User: What chemical problem does this site on Lactococcus lysozyme pose for a nanobody?

Model: It mixes acidic side chains, aromatic and aliphatic surfaces, and exposed backbone across helices and loops. A binder must cover the greasy parts while finding partners for the polar groups it buries. All structures and binding effects here come from computational prediction, not from experiment.

User: These are the sequences, each numbered sequentially rather than by an antibody scheme.

Target: MKVGTKGLNLIKEYEGCRLTAYDIGDGMITIGWGHAESKSSTSLVAGVTTWSQAKADAQLVSDLVSYENAVSGFFTRSFNQSQFDALVSFAYNLGGGVFDKYGWSRTASDSWICSQMILYV

Starting nanobody: DVQLVESGGGLVQPGGSLRLSCAASESYISRKTMAWYRQGPGEQRELVAVIKVFGKPRYADSVKGRFTISRDNAKNMVYLLMSNLRPEDTAVYYCNRIDGGPWGQGTQVTVSS

Structure prediction before any mutation:
Amino acid sequence: MKVGTKGLNLIKEYEGCRLTAYDIGDGMITIGWGHAESKSSTSLVAGVTTWSQAKADAQLVSDLVSYENAVSGFFTRSFNQSQFDALVSFAYNLGGGVFDKYGWSRTASDSWICSQMILYV
Amino acid sequence: DVQLVESGGGLVQPGGSLRLSCAASESYISRKTMAWYRQGPGEQRELVAVIKVFGKPRYADSVKGRFTISRDNAKNMVYLLMSNLRPEDTAVYYCNRIDGGPWGQGTQVTVSS
């Protein structure tokens, strides 16, 4: 399952977009809609590398694939589009291993999931 | 009608602490990734700390362990708690969204031995 347009737009709202690479000084170089690469392995150069808006948008879609897979691979139940988008956004912000890290059930109910996501917001 | 108001700056001795506050309208700050920046004399503005709506904050290594960014969404506030301040932390401090926008006046922090 893939993030829908509404979910993608919500993720964009939370992240904000920078088209010139920047360095917070935490070992990562960040560009686009929150795309980050380790200084030790990246070709991104803070203050120098620029992306078009189209590149930033495409990179976000590409970056989400691993989180989409994390949600689909963890849960054995089905979700509607809104639920799936919310779970991908959650994993995107907290890490793809979040469900294993906090011991979630692979069949967790809608209400339980909502109660847990509030705890981490 | 967007206004960012930074406050809490001042003159402190090395090792001192300050808590900076950032107020903005709900429409500007709600559900946005926010950041504190600083600009020293003759320097470019640099990122210091970043806070998402949720998730762990990110910090420049130069302030990690000494500064804490936090937010109060009910009050539309972002804070920077600065501890163990050093002369090199002297700067005007600004808050804003990570994706940019109008800048406030900033708040001056001076650490003087």

What does mutating the binder's Ile98 to Glu do to affinity?

Model: It sharply reduces predicted affinity. Ile98, in CDR3, rests against target Tyr22 and hydrogen bonds through its backbone to target Arg18. With Glu there is no reliable pose. A charge is probably a poor substitute for hydrocarbon against that ring.

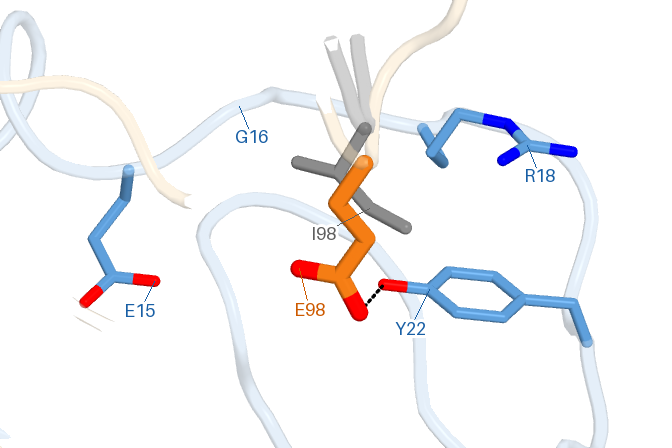
Ile98 to Glu near target Arg18 and Tyr22, with the old side chain gray, the new one orange and target residues blue. Only one of the repeated predictions is pictured each time, with dashes for its possible hydrogen bonds; only those that persist from model to model count as bonds in the text.

User: How does the Arg58 to Lys variant fare against the parent sequence?

Model: It is predicted to fare worse. Arg58 in CDR2 lies against target Ile24, forms a salt bridge with Asp26 and hydrogen bonds to Thr30. Lys keeps the charge but yields no trustworthy complex, suggesting that the broad guanidinium group is needed to reach both polar partners.

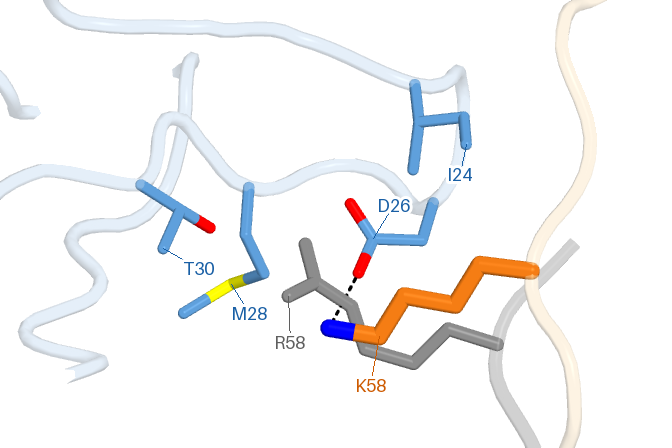
Arg58 to Lys, with target Ile24, Asp26 and Thr30.

User: Evaluate Ile98 to Leu: better binder, worse binder, or equivalent?

Model: A worse binder, by prediction, with no dependable placement. Leu is just as greasy but branches differently, so the fit against target Tyr22 may depend on shape.

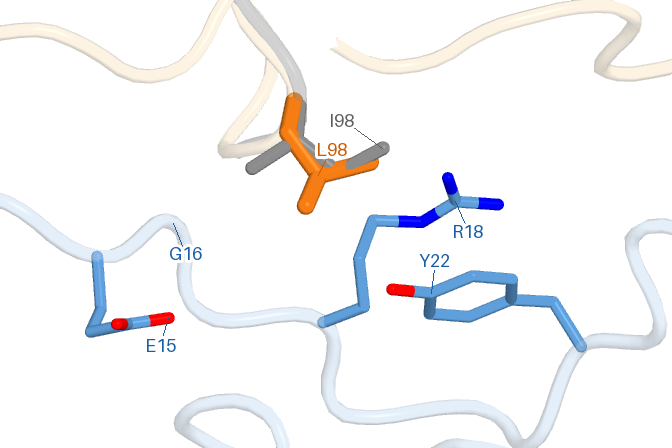
Ile98 to Leu, with target Arg18 and Tyr22.

User: What happens to binding in the Phe54 to Tyr variant?

Model: It is expected to stay about level. Phe54 in CDR2 nestles among target Tyr14, Phe90, Asn93, Leu94 and Val121. Tyr gains a hydrogen bond to Ser89 but loses touch with Phe90 and Leu94, plausibly an even trade. The parent sequence keeps Phe.

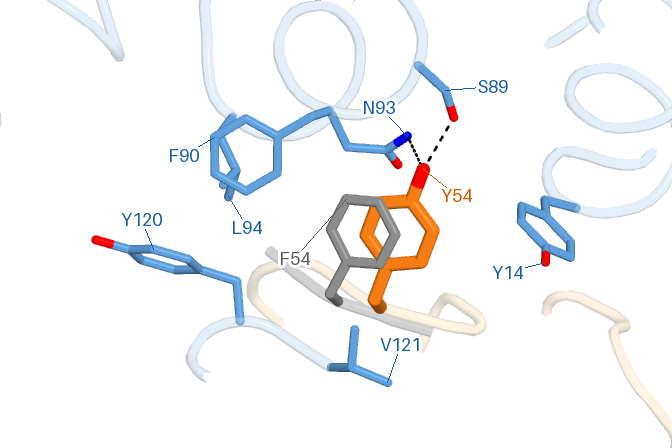
Phe54 to Tyr, with target Tyr14, Ser89, Phe90 and Leu94.

User: Does the Lys52 to Arg variant enhance binding?

Model: Yes, it enhances predicted binding. Lys52 in CDR2 forms a salt bridge with target Glu15. Arg keeps that, leans on target Asn93 and hydrogen bonds to both its side chain and its backbone, probably thanks to guanidinium's extra donors. Elsewhere, the binder's Lys32 gains a salt bridge with target Glu13. Arg52 joins the parent sequence.

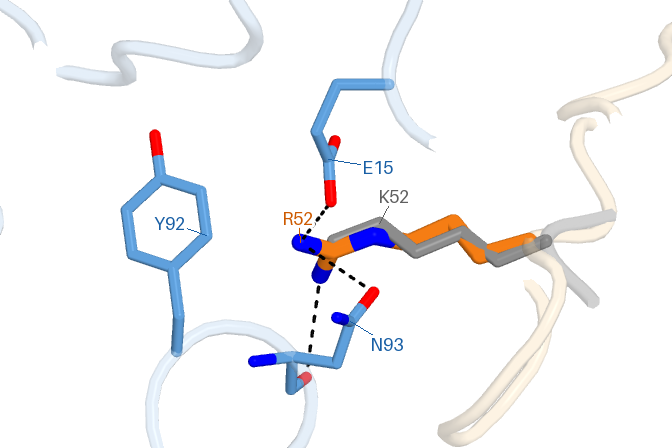
Lys52 to Arg, with target Glu15 and Asn93.

User: With Arg52 in place, does Phe54 to Tyr improve affinity?

Model: No, computed affinity drops steeply. Phe54 here touches target Tyr14, Asn93 and Val121, and the Tyr variant finds no convincing pose. Arg52 also engages Asn93 and may leave less room to accommodate a hydroxyl. A mutation tolerated in one background need not be tolerated in another.

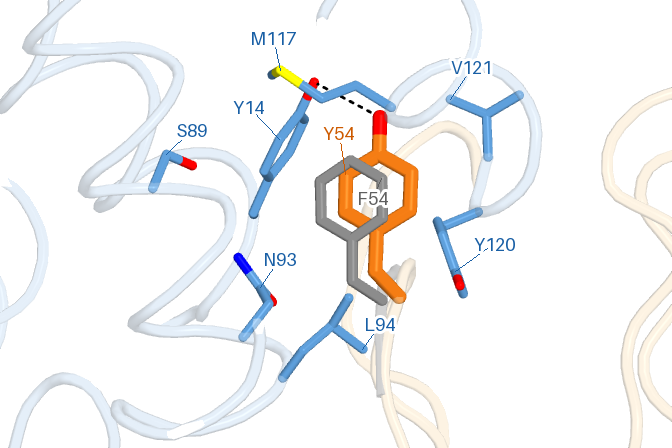
Phe54 to Tyr in the Arg52 background, with target Tyr14, Asn93 and Val121.

User: What does Arg31 to Ile do to affinity?

Model: It reduces predicted affinity. In the current parent sequence, Arg31 in CDR1 simply lies against target Tyr14, without the salt bridge to Glu13 it has in the starting design. Ile touches Tyr14 too, so the contacts do not explain the loss.

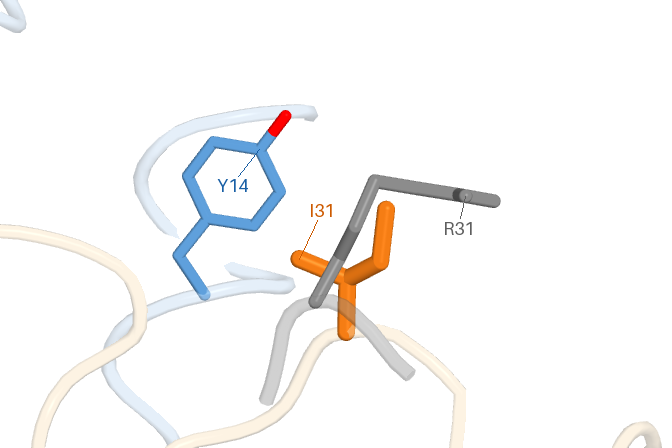
Arg31 to Ile, with target Tyr14.

User: How does the Lys32 to Phe variant fare?

Model: Far worse in the prediction, which cannot place it with confidence. Lys32 in CDR1 lies along target Glu13 and pairs with its charge. An aromatic ring cannot form that salt bridge and may crowd the carboxylate.

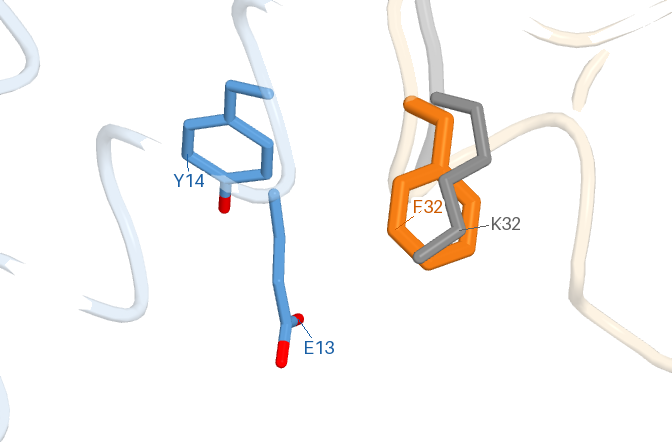
Lys32 to Phe, with target Glu13 and Tyr14.

User: Is Asp99 to Gly a better, worse or equivalent binder?

Model: A much worse one, as modelled, without a credible pose. Asp99 in CDR3 sits against target Gly16. That modest contact hardly explains so large a loss, though Gly might also loosen the loop that holds Ile98.

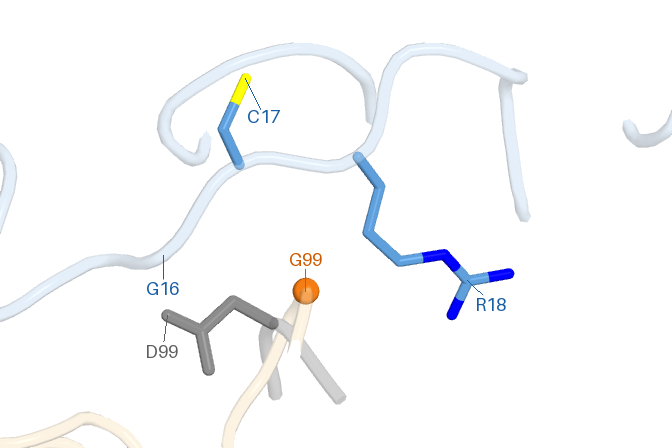
Asp99 to Gly, with target Gly16 and Cys17.

User: What happens to binding with Ile98 to Leu, now that the parent sequence has Arg52?

Model: It likely goes down a long way. Ile98 still meets target Tyr22 and Arg18, while Leu again leaves the pose uncertain. Arg52 apparently does not make up for the altered branching.

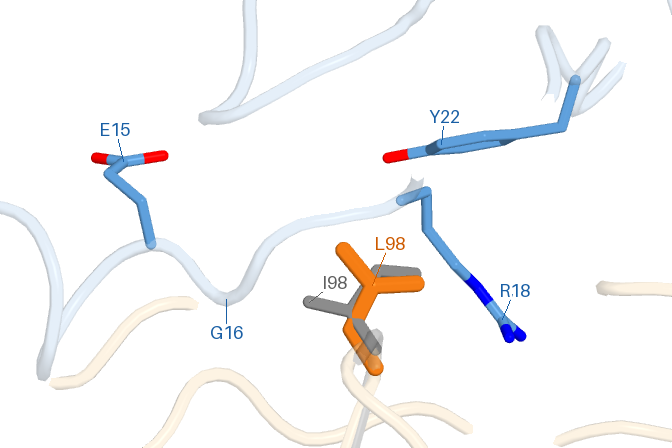
Ile98 to Leu in the Arg52 background, with target Arg18 and Tyr22.

User: Does Ile98 to Gln enhance binding?

Model: No, it greatly reduces predicted binding, and no reliable complex emerges. Gln is neutral, so Glu's charge is unlikely to be the whole problem. Glu, Leu and Gln all lack Ile's branch next to the backbone, which may both fit target Tyr22 and steady the backbone bond to Arg18.

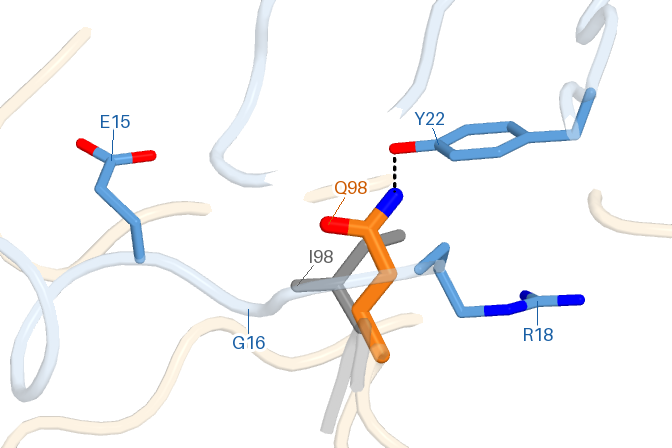
Ile98 to Gln, with target Arg18 and Tyr22.

User: Does Thr33 to Met improve affinity?

Model: No, expected affinity falls heavily. Thr33 in CDR1 hydrogen bonds to the backbone of target Tyr14 through both its own backbone and its hydroxyl. Met gives no secure pose, presumably because it lacks the hydroxyl and is too long for such a close approach.

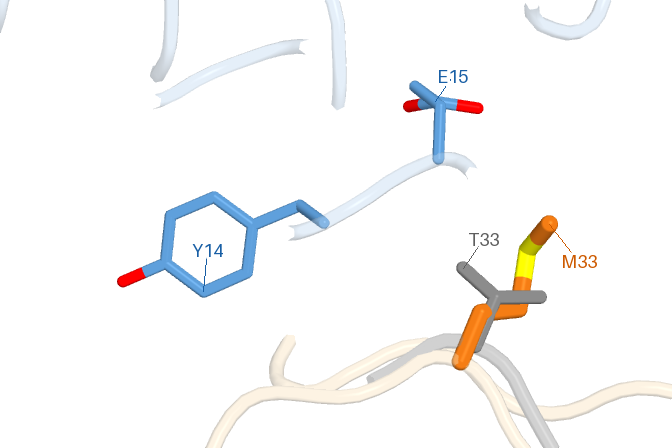
Thr33 to Met, with target Tyr14 and Glu15.

User: What does Lys56 to Asn do to affinity?

Model: It raises predicted affinity. Lys56 in CDR2 sits near a like charge, target Lys101. Asn removes that pairing and hydrogen bonds to the backbone of target Asn93. The binder's Arg52 also gains a bond to the backbone of target Tyr92, and the backbone of Phe54 gains one to Asn93. Relieving repulsion may let the loop settle closer. Asn56 is carried forward.

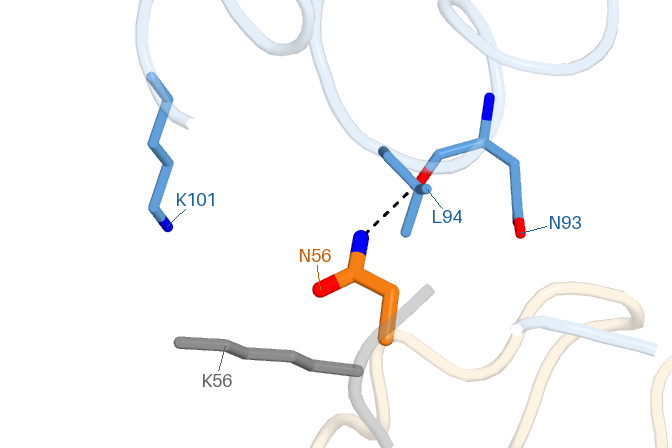
Lys56 to Asn, with target Asn93 and Lys101.

User: How does Phe54 to Asn fare against this parent sequence?

Model: It is computed to fare far worse, with no clear docking position. Phe54 now contacts target Tyr14, Phe90, Asn93, Leu94, Tyr120 and Val121. A small polar amide probably leaves this largely hydrophobic pocket underfilled.

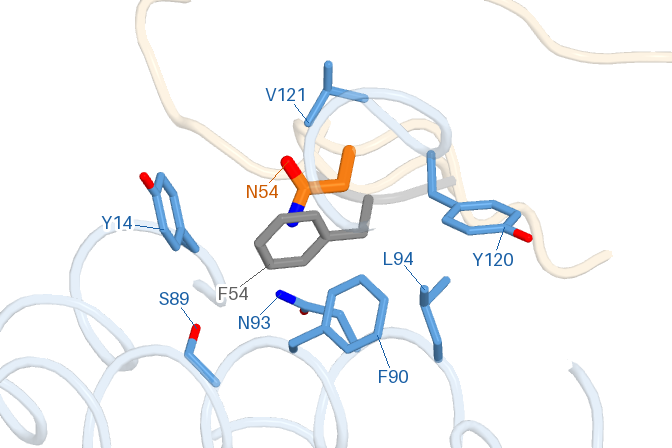
Phe54 to Asn, with target Tyr14, Phe90, Leu94, Tyr120 and Val121.

User: Evaluate Arg31 to Gly: better, worse or equivalent?

Model: A better binder, according to the prediction, and Gly31 enters the parent sequence. Arg31 rests on target Tyr14, whereas Gly only grazes Glu13 and Tyr14, so added contact cannot explain the gain. Since Ile does worse here, albeit before Asn56, CDR1 may benefit from less bulk or a freer backbone.

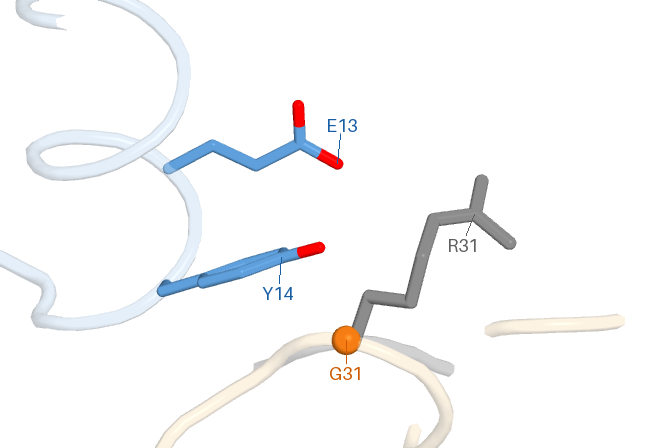
Arg31 to Gly, with target Glu13 and Tyr14.

User: What happens to binding in the Phe54 to Met variant?

Model: It likely goes down sharply. Phe54 fills the pocket lined by target Tyr14, Phe90, Leu94, Tyr120 and Val121, while Met produces no believable pose. Hydrophobicity alone seems insufficient, and the pocket probably prefers a flat, rigid ring.

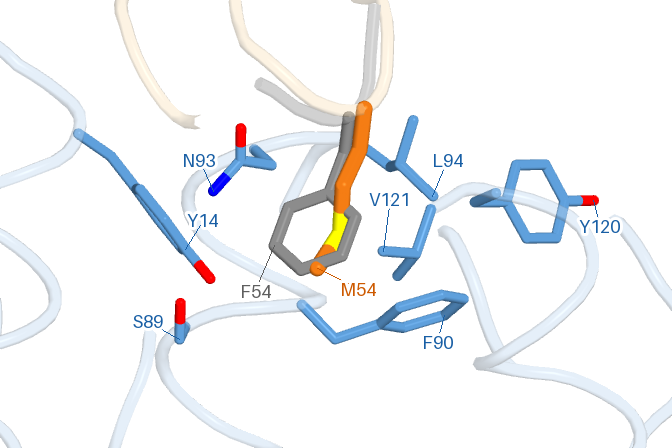
Phe54 to Met, with target Tyr14, Phe90, Leu94, Tyr120 and Val121.

User: Which design is best overall?

Model: The one combining Lys52 to Arg, Lys56 to Asn and Arg31 to Gly. It is predicted to bind far better than the start, though its modelled interface is only moderately confident.

Its sequence: DVQLVESGGGLVQPGGSLRLSCAASESYISGKTMAWYRQGPGEQRELVAVIRVFGNPRYADSVKGRFTISRDNAKNMVYLLMSNLRPEDTAVYYCNRIDGGPWGQGTQVTVSS

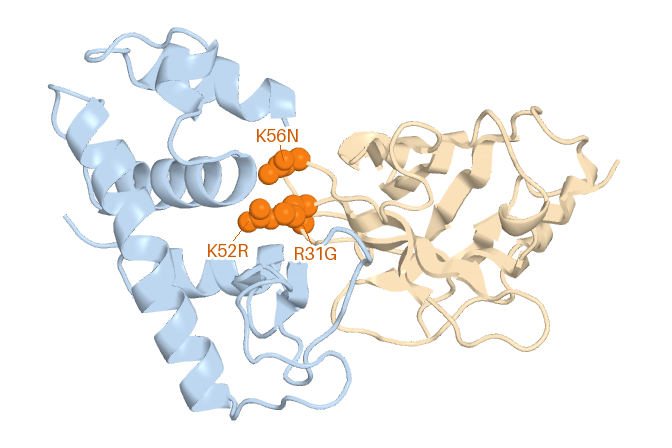
The final complex, with the target pale blue, the binder pale orange and the side chains that differ from the start as orange spheres.

User: What does this target want from a binder?

Model: The predictions favor a CDR2 with Phe54 in the hydrophobic pocket beside target Tyr14, Arg52 linking target Glu15 to Tyr92 and Asn93, neutral Asn56 bonding to target Asn93, and Arg58 spanning target Asp26 and Thr30. In CDR1 they favor Gly31, a positive Lys32 facing target Glu13, and the small hydroxyl side chain of Thr33 at the backbone of target Tyr14. In CDR3 they favor Ile98 against target Tyr22, with Asp99 beside it. Framework Leu47 also covers target Tyr22 and Ile24, though no variant probes it.

They disfavor a positive charge near target Lys101, Ile at binder position 31, large hydrophobic residues at 32 or 33, polar residues at 98, Gly at 99, and non-aromatic residues at 54. Even conservative swaps are predicted to cost binding: Leu at 98, Lys at 58 and, once Arg52 is present, Tyr at 54.